The starting design was an 85-residue minibinder that laid its second and third helices against a bacterial methylated-DNA--protein-cysteine methyltransferase.

Target: MTAPSAKQTSKSREVVWQWFTKTAPLIRWDVIASPLGALYIALTDEGLCNLDFAVAEEHFLQHIDPMARTERDSKDTKKIAGQLEDYFAGKRTAFDLPLDLSRVTTFQYHVLRTTQTIPAGTMWTYGQVAKAIGKPKASRAVGQALGRNPVPIVVPCHRVVASNGQLGGYSGGGGVESKKLLLRLENAL

Starting design: MTAESVIRRAREILERLRRRLDEAVKEGDEDKMYEAGAEAIKKIKALQDEVEMSGQNLNEALDYLDRSLYEIYEVFMEKLEELRQ

Structure prediction before any mutation:
């Protein structure tokens, strides 16, 4: 039985530790009021990792990192909460927040980062997002990736719509009605 | 593709991981542990990409794949501790 080469071993250690540095974090979370109801937010040391609404608190906590230790904390979440409150008050349309997207797939990451560039008051089609990420035939896959957006509102998946003028689905709580509310707030409808 | 077939493929990856980790511990070969862990992580992530690119609504399978990545972490750290003792 032979040991792998030092060069091969170095690459394997890198792959393993790149994944493991993101596992079992301390996640701090809080809840704020919004026009969409109770809005749950969670962050790691890297940034905002989850945002959800129209869900029970228990559901929210079960669906963030299952290995994480969770702690309710209004102090570390204050900046995120403040920007969301300003957004719903019409005082801002873009967010200045670090995101932790370490758990999404490579494809989903590119979809979400591209979607982040869509300005308020503007709507793109799923096909436009697919084209922008260099996969012009992947509009269905884009829709599925946006449906699993862990941080809706901040990554504005509501700004992505079907080419036929229909809004399409929405992953956030309240479905299409929440999507309409967000678009109206942004003067896109 | 089906959620059942994706889950079966993930189980096969995890079973192979467990066998390779057990062999590495028995041999006292930490480098083999990292090879096995890296293989499993890469294969699960490739399967996640495959499922997402299909455009199909396979949420059950994606949930299983997410849990599989956490299982890789748990099993690897358990065996690493065992090997180092």
């Amino acid at each position: 039985m032979t040991a792998p080469s030092a060069k091969q071993t170095s690459k394997s250690r890198e792959v393993v530790w790149q994944w493991f540095t993101k596992t079992a974090p301390l996640i701090r979370w809080d809840v704020i009021a919004s026009p969409l109801g109770a809005l749950y937010i969670a962050l790691t040391d890297e940034g905002l990792c989850n945002l959800d609404f129209a869900v029970a608190e228990e559901h929210f906590l079960q669906h963030i990192d299952p290995m994480a230790r969770t702690e309710r904390d209004s102090k570390d979440t204050k900046k995120i909460a403040g920007q969301l409150e300003d957004y719903f008050a019409g005082k801002r349309t873009a967010f200045d927040l670090p995101l932790d997207l370490s758990r999404v797939t490579t494809f989903q990451y590119h979809v979400l980062r591209t979607t982040q560039t869509i300005p308020a008051g503007t709507m793109w089609t799923y096909g436009q997002v697919a084209k922008a990420i260099g996969k012009p035939k992947a509009s269905r896959a884009v829709g599925q990736a946006l449906g699993r957006n862990p941080v809706p509102i901040v990554v504005p998946c509501h700004r992505v719509v079907a080419s036929n003028g229909q809004l399409g689905g929405y992953s956030g709580g309240g479905g299409v009605e929440s999507k309409k509310l967000l678009l109206r707030l942004e003067n896109a409808l | 593709m089906t959620a059942e077939s994706v889950i079966r493929r993930a189980r096969e990856i995890l079973e192979r991981l467990r066998r390779r980790l057990d062999e590495a511990v028995k041999e006292g070969d930490e480098d083999k542990m990292y090879e096995a862990g890296a293989e499993a992580i890469k294969k699960i992530k490739a399967l996640q990409d495959e499922v997402e690119m299909s455009g199909q609504n396979l949420n059950e399978a994606l949930d299983y794949l997410d849990r599989s990545l956490y299982e890789i972490y748990e099993v690897f750290m358990e065996k690493l501790e065992e090997l180092r003792q």

Binder helix 2 ran along the target helix bearing R13, V16, W17 and W19 and reached toward target T105 and F107. Helix 3 covered target F20 and the loop from D65 to M67. All structures were computed, and every statement about binding comes from a prediction rather than a measurement. Each round altered the best design so far, called the baseline, and all swaps were in the binder.

Consider round 1, which paired I41T with E52A. I41 had touched target V16 and W19, while E52 had hydrogen-bonded to target T105 and formed a salt bridge with R148. Relative to the baseline, predicted affinity was greatly lowered, and the variant could not be placed reliably. Lost nonpolar packing, lost polar bonds or both may have been responsible.

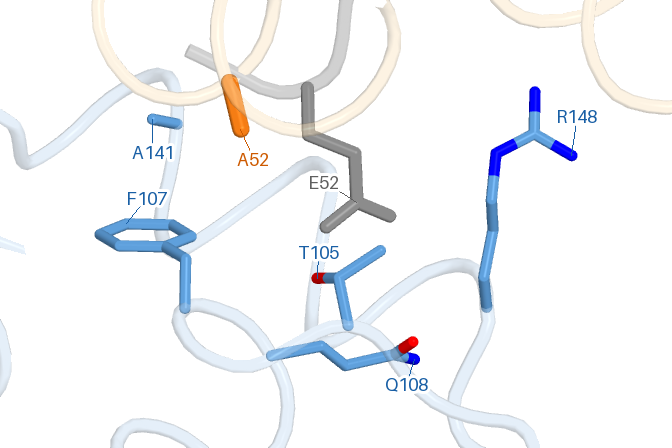
E52A near target T105, F107 and R148, with the old side chain gray, the new one orange and target residues blue. Throughout, dashed lines are the polar contacts of just the one model drawn; the text follows the consensus of the predictions, so the two can differ.

Round 2 made E27I in helix 1, at a position without lasting target contact. Given this swap, the variant was expected to fall short of the baseline. Isoleucine made no steady contact either, so the interface did not explain the decline.

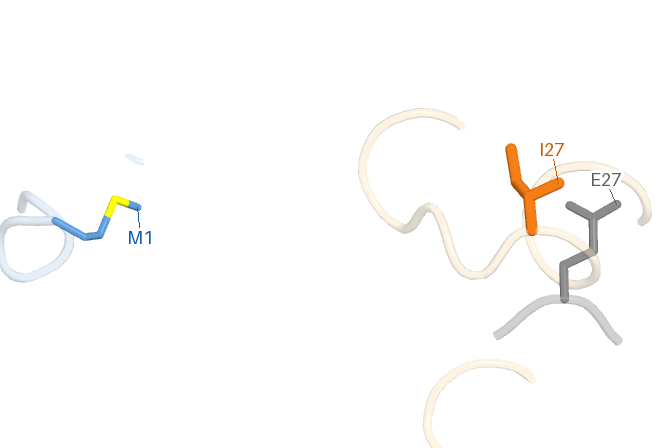
E27I, shown with target M1.

Round 3 tried A38L, where alanine had rested against target S12 and V15. According to the structural model, binding decreased sharply, and no dependable arrangement emerged. The helices probably approached too closely here to admit leucine.

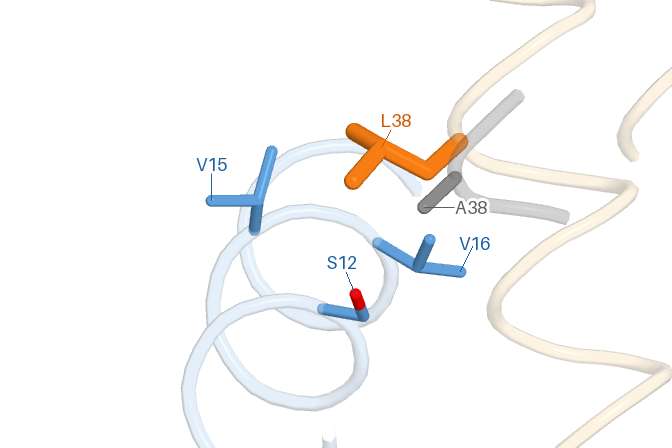
A38L beside target S12, V15 and V16.

Round 4 combined A38S, at that same contact, with Y70F. Y70 had lain against target T23, D65, P66 and M67, hydrogen-bonding to D65. What the pair did, basically, was reduce predicted binding severely, leaving the binder's position uncertain. Serine may have brought a hydroxyl into a tight space, while phenylalanine lacked the one that had bonded to the target.

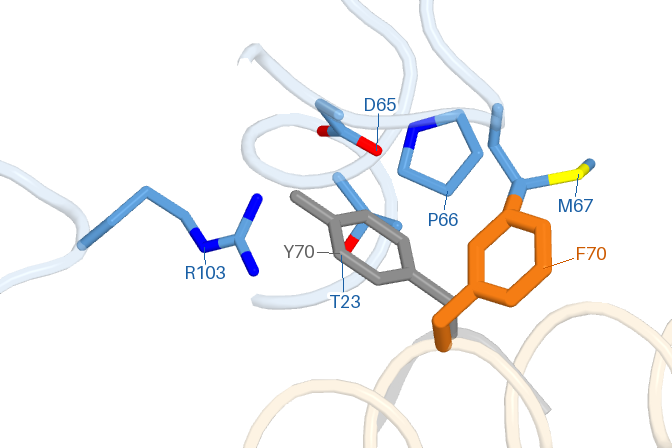
Y70F among target T23, D65, P66 and M67.

Consider Y34R with E74D, in round 5. Y34 had covered target S12, R13, V16 and W17, hydrogen-bonding to W17, and E74 had touched target M67. Predicted affinity fell far below the baseline, with no trustworthy placement. Arginine might have been repelled by target R13, though the shorter aspartate could also have contributed.

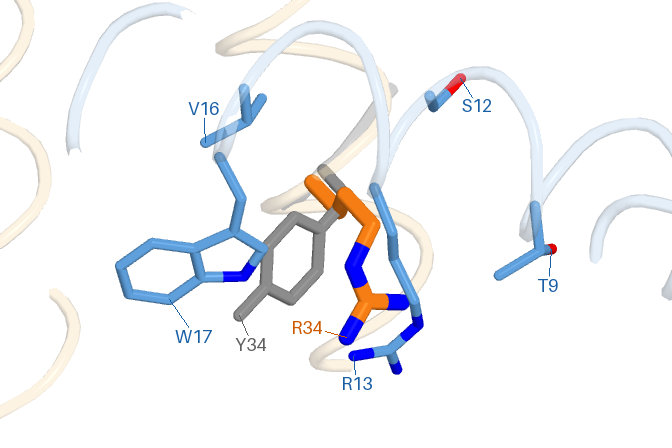
Y34R near target R13, V16 and W17, with the variant laid onto the baseline's pose.

Round 6 changed the same two contacts through Y34N and E74M. Given these swaps, the variant was expected to bind far less well than the baseline, and its position was again unresolved. Both rounds had removed the ring at position 34, suggesting that its broad surface mattered, although neither tested that alone.

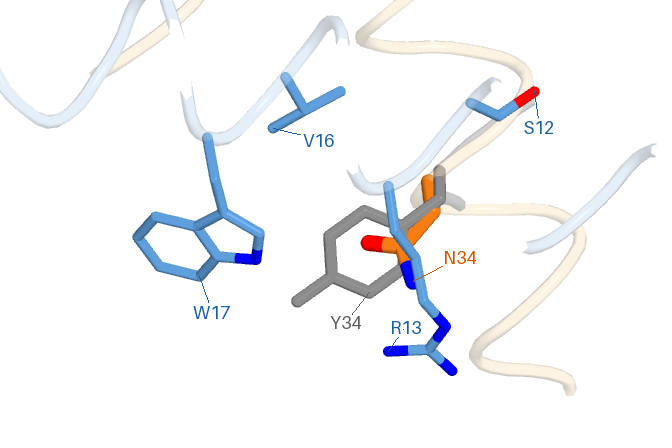
Y34N near target S12, R13, V16 and W17, with the variant superimposed on the baseline's pose.

Round 7 introduced E30Q and F76Q. E30 had formed a salt bridge with target R13, and F76 had met target V16 and F20. In the model, binding decreased steeply, and no convincing complex formed. Neutralizing the charge and putting an amide on a hydrophobic patch were both plausible costs. The starting design remained the baseline.

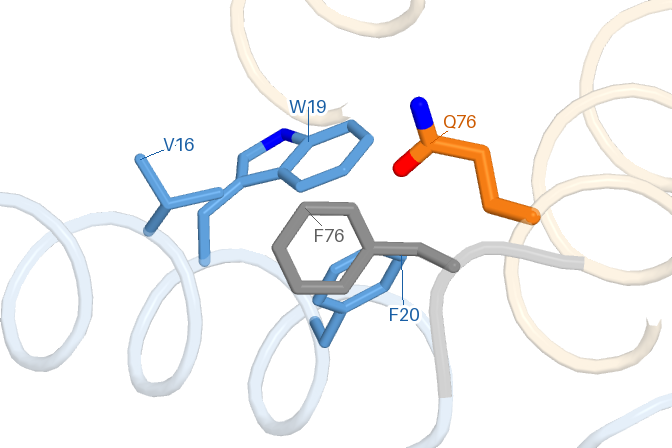
F76Q beside target V16, W19 and F20.

Round 8 made K45R, where lysine had leaned on target W19. What this swap did was boost predicted binding, and it was carried forward. Arginine kept the tryptophan contact and hydrogen-bonded to the backbone of target V104. Binder D49 now engaged target T106 and F107, and binder Y70 reached target R103, although binder G55 lost its bond to target R140. Arginine's longer reach and multiple hydrogen-bond donors probably let it engage the target's helix and loop together.

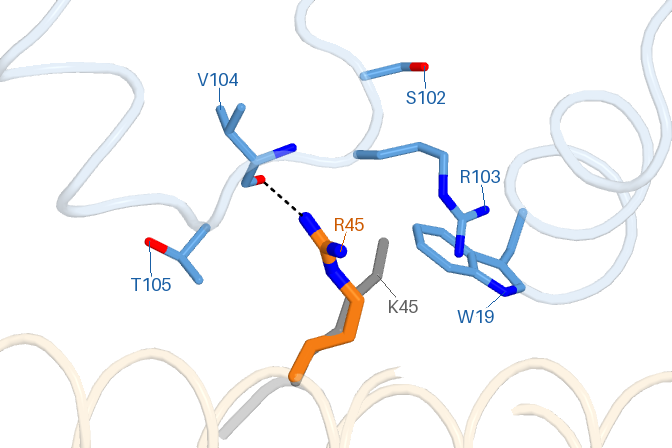
K45R with target W19, R103, V104 and T105.

Consider round 9, with Y34F and E52M. Y34 had packed around target R13 and bonded to W17, while E52 had held target T105 and R148. Predicted affinity was raised, and both swaps entered the baseline. F34 kept the ring's packing without the hydrogen bond. M52 settled against target F107, Q108, Q144 and A145, and binder D63 took up a salt bridge with target R148. Methionine's new packing was a likely benefit, but the swaps were not separated.

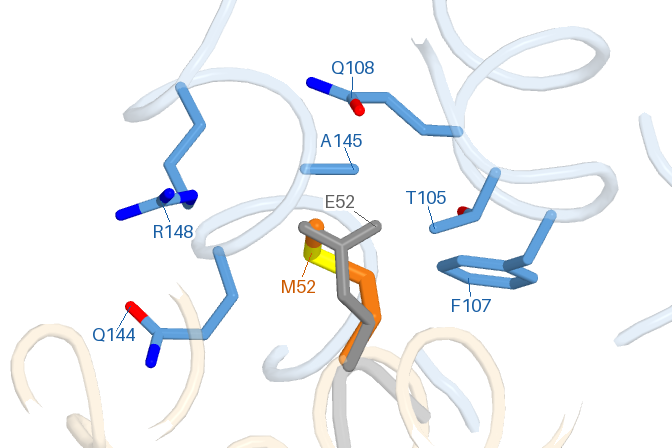
E52M among target F107, Q108, Q144, A145 and R148.

Round 10 brought M53E and L69M. M53 had touched target F107 and K135, and L69 had touched target W19. Given this pair, the variant was expected to surpass the baseline, which it replaced. E53 stayed against target F107 and formed a salt bridge with K135, while M69 remained on target W19. The binder backbone at positions 51 and 52 also bonded to target Q144. Complementary charge, methionine's flexibility or both may have helped.

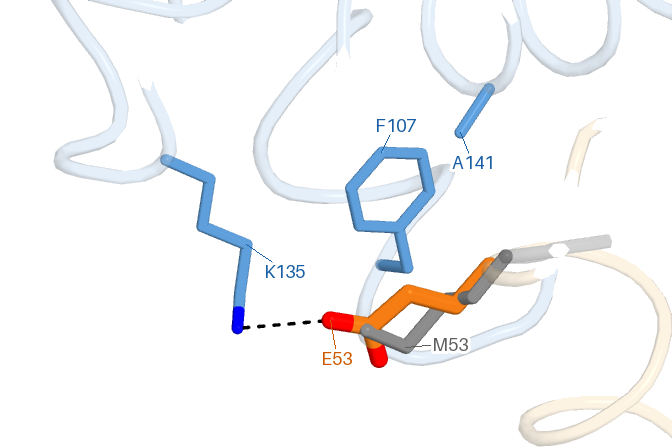
M53E beside target F107, K135 and A141.

Round 11 tested D49E and Y70R. D49 had bonded to the backbone of target T106 and F107, and Y70 had spanned target T23, D65 to M67, and R103. According to the model, binding decreased greatly. E49 still bonded to target T106 but no longer to F107, and R70 touched only target P66. Glutamate may have been too long for the backbone site, and arginine a poor substitute for a flat ring.

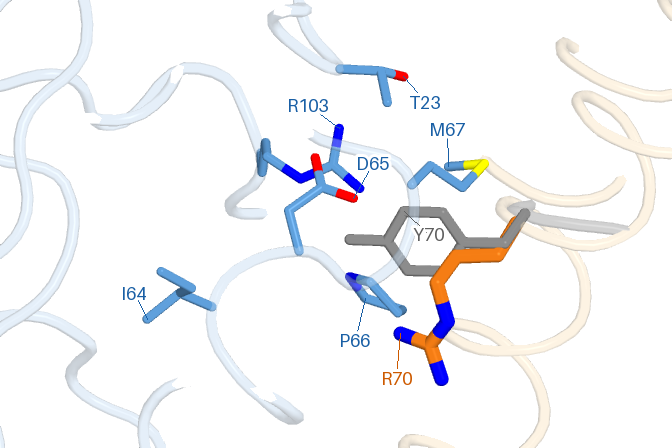
Y70R with target T23, D65, P66, M67 and R103.

Round 12 joined the reversal M69L to I72V. M69 had rested on target W19, and I72 on target F20. Their net effect was to reduce predicted binding. Both replacements kept the same partners, so the contacts offered no clear explanation, though a looser fit was possible.

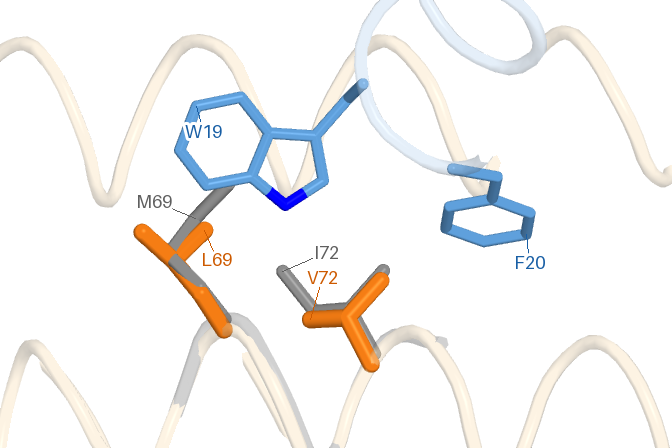
M69L and I72V against target W19 and F20.

Consider F34Y with M69W, in round 13. F34 had covered target S12, R13, V16 and W17, and M69 had met target W19. Predicted affinity was much lower than the baseline's. Y34 no longer touched target W17, and although W69 contacted target W19, binder R45 lost its hold on target W19 and R103. Since earlier baselines had accommodated tyrosine, crowding by the new tryptophan seemed the likelier cause.

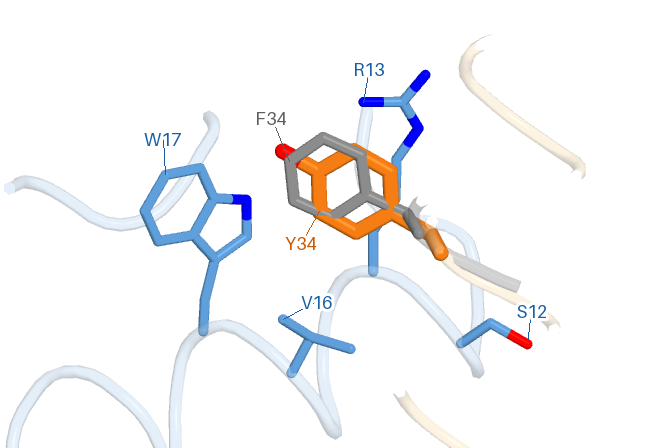
F34Y beside target S12, R13, V16 and W17.

Round 14 made L62W and Y70K. L62 had lain against target Q144 and R148, and Y70 across the target loops around P66. Given these swaps, the variant was expected to fall far short of the baseline. W62 touched target T105 and R148, the backbone bonds from binder positions 51 and 52 to target Q144 disappeared, and K70 retained only target P66. Added bulk may have disturbed helix 2, while lysine repeated the loss of coverage seen with arginine.

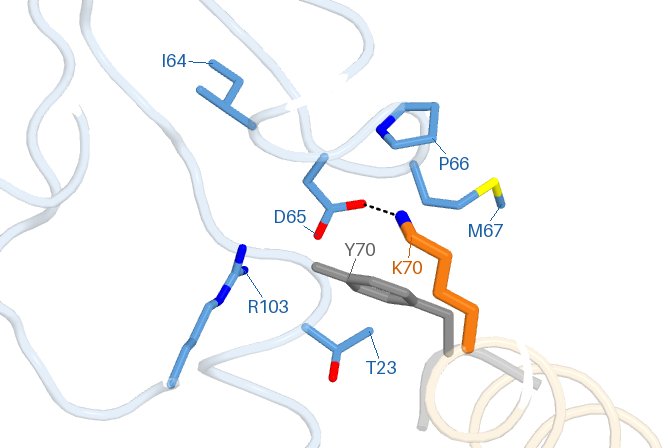
Y70K among target T23, D65, P66, M67 and R103.

Round 15 combined R45Q and Y73S. R45 had linked target W19 with the backbone of target R103 and V104, and Y73 had covered target F20, T23, A24 and M67. According to the model, binding decreased. Q45 only grazed target W19 and K22. S73 still touched target F20 and M67 and hydrogen-bonded to W19 and T23, but this apparently did not offset the lost backbone bonds and packing.

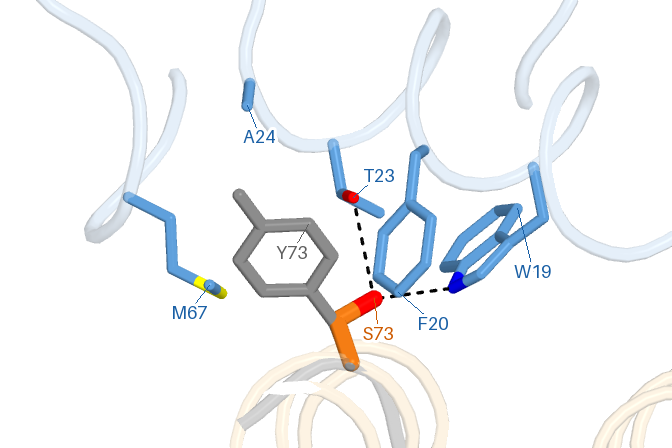
Y73S near target W19, F20, T23 and M67.

The best design was therefore the baseline from round 10, carrying Y34F, K45R, E52M, M53E and L69M. Its interface was modelled with confidence, and it was predicted to bind far better than the starting design.

Final design: MTAESVIRRAREILERLRRRLDEAVKEGDEDKMFEAGAEAIKKIRALQDEVMESGQNLNEALDYLDRSMYEIYEVFMEKLEELRQ

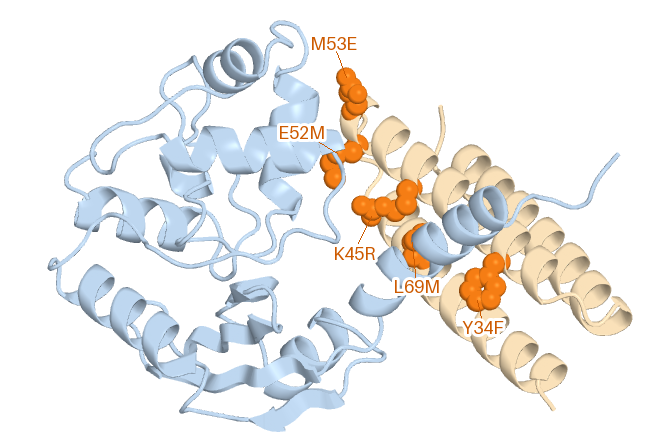
The whole final complex, with the target pale blue, the binder pale orange and the side chains that differ from the start as orange spheres.

Overall, the predictions favored a closely fitted nonpolar surface over target V16, W17, W19 and F20. The binder supplied it with aromatic rings at 34, 73 and 76, isoleucines at 41 and 72, methionine at 69 and a small alanine nearby at 38. Tyrosine at 70 spread across the neighboring target loops, and methionine at 52 fitted beside target F107. Around this packing, the favored design used arginine at 45 and aspartate at 49 to bond to the target backbone, and acidic residues at 30, 53 and 63 to meet target R13, K135 and R148, respectively.

Among the gains, only K45R was isolated, and most other preferences were inferred from paired swaps. With that caution, the predictions argued against extra bulk at 38, 62 or 69, polar replacements at 38, 41 or 76, loss of the ring at 34, and long basic side chains at 70.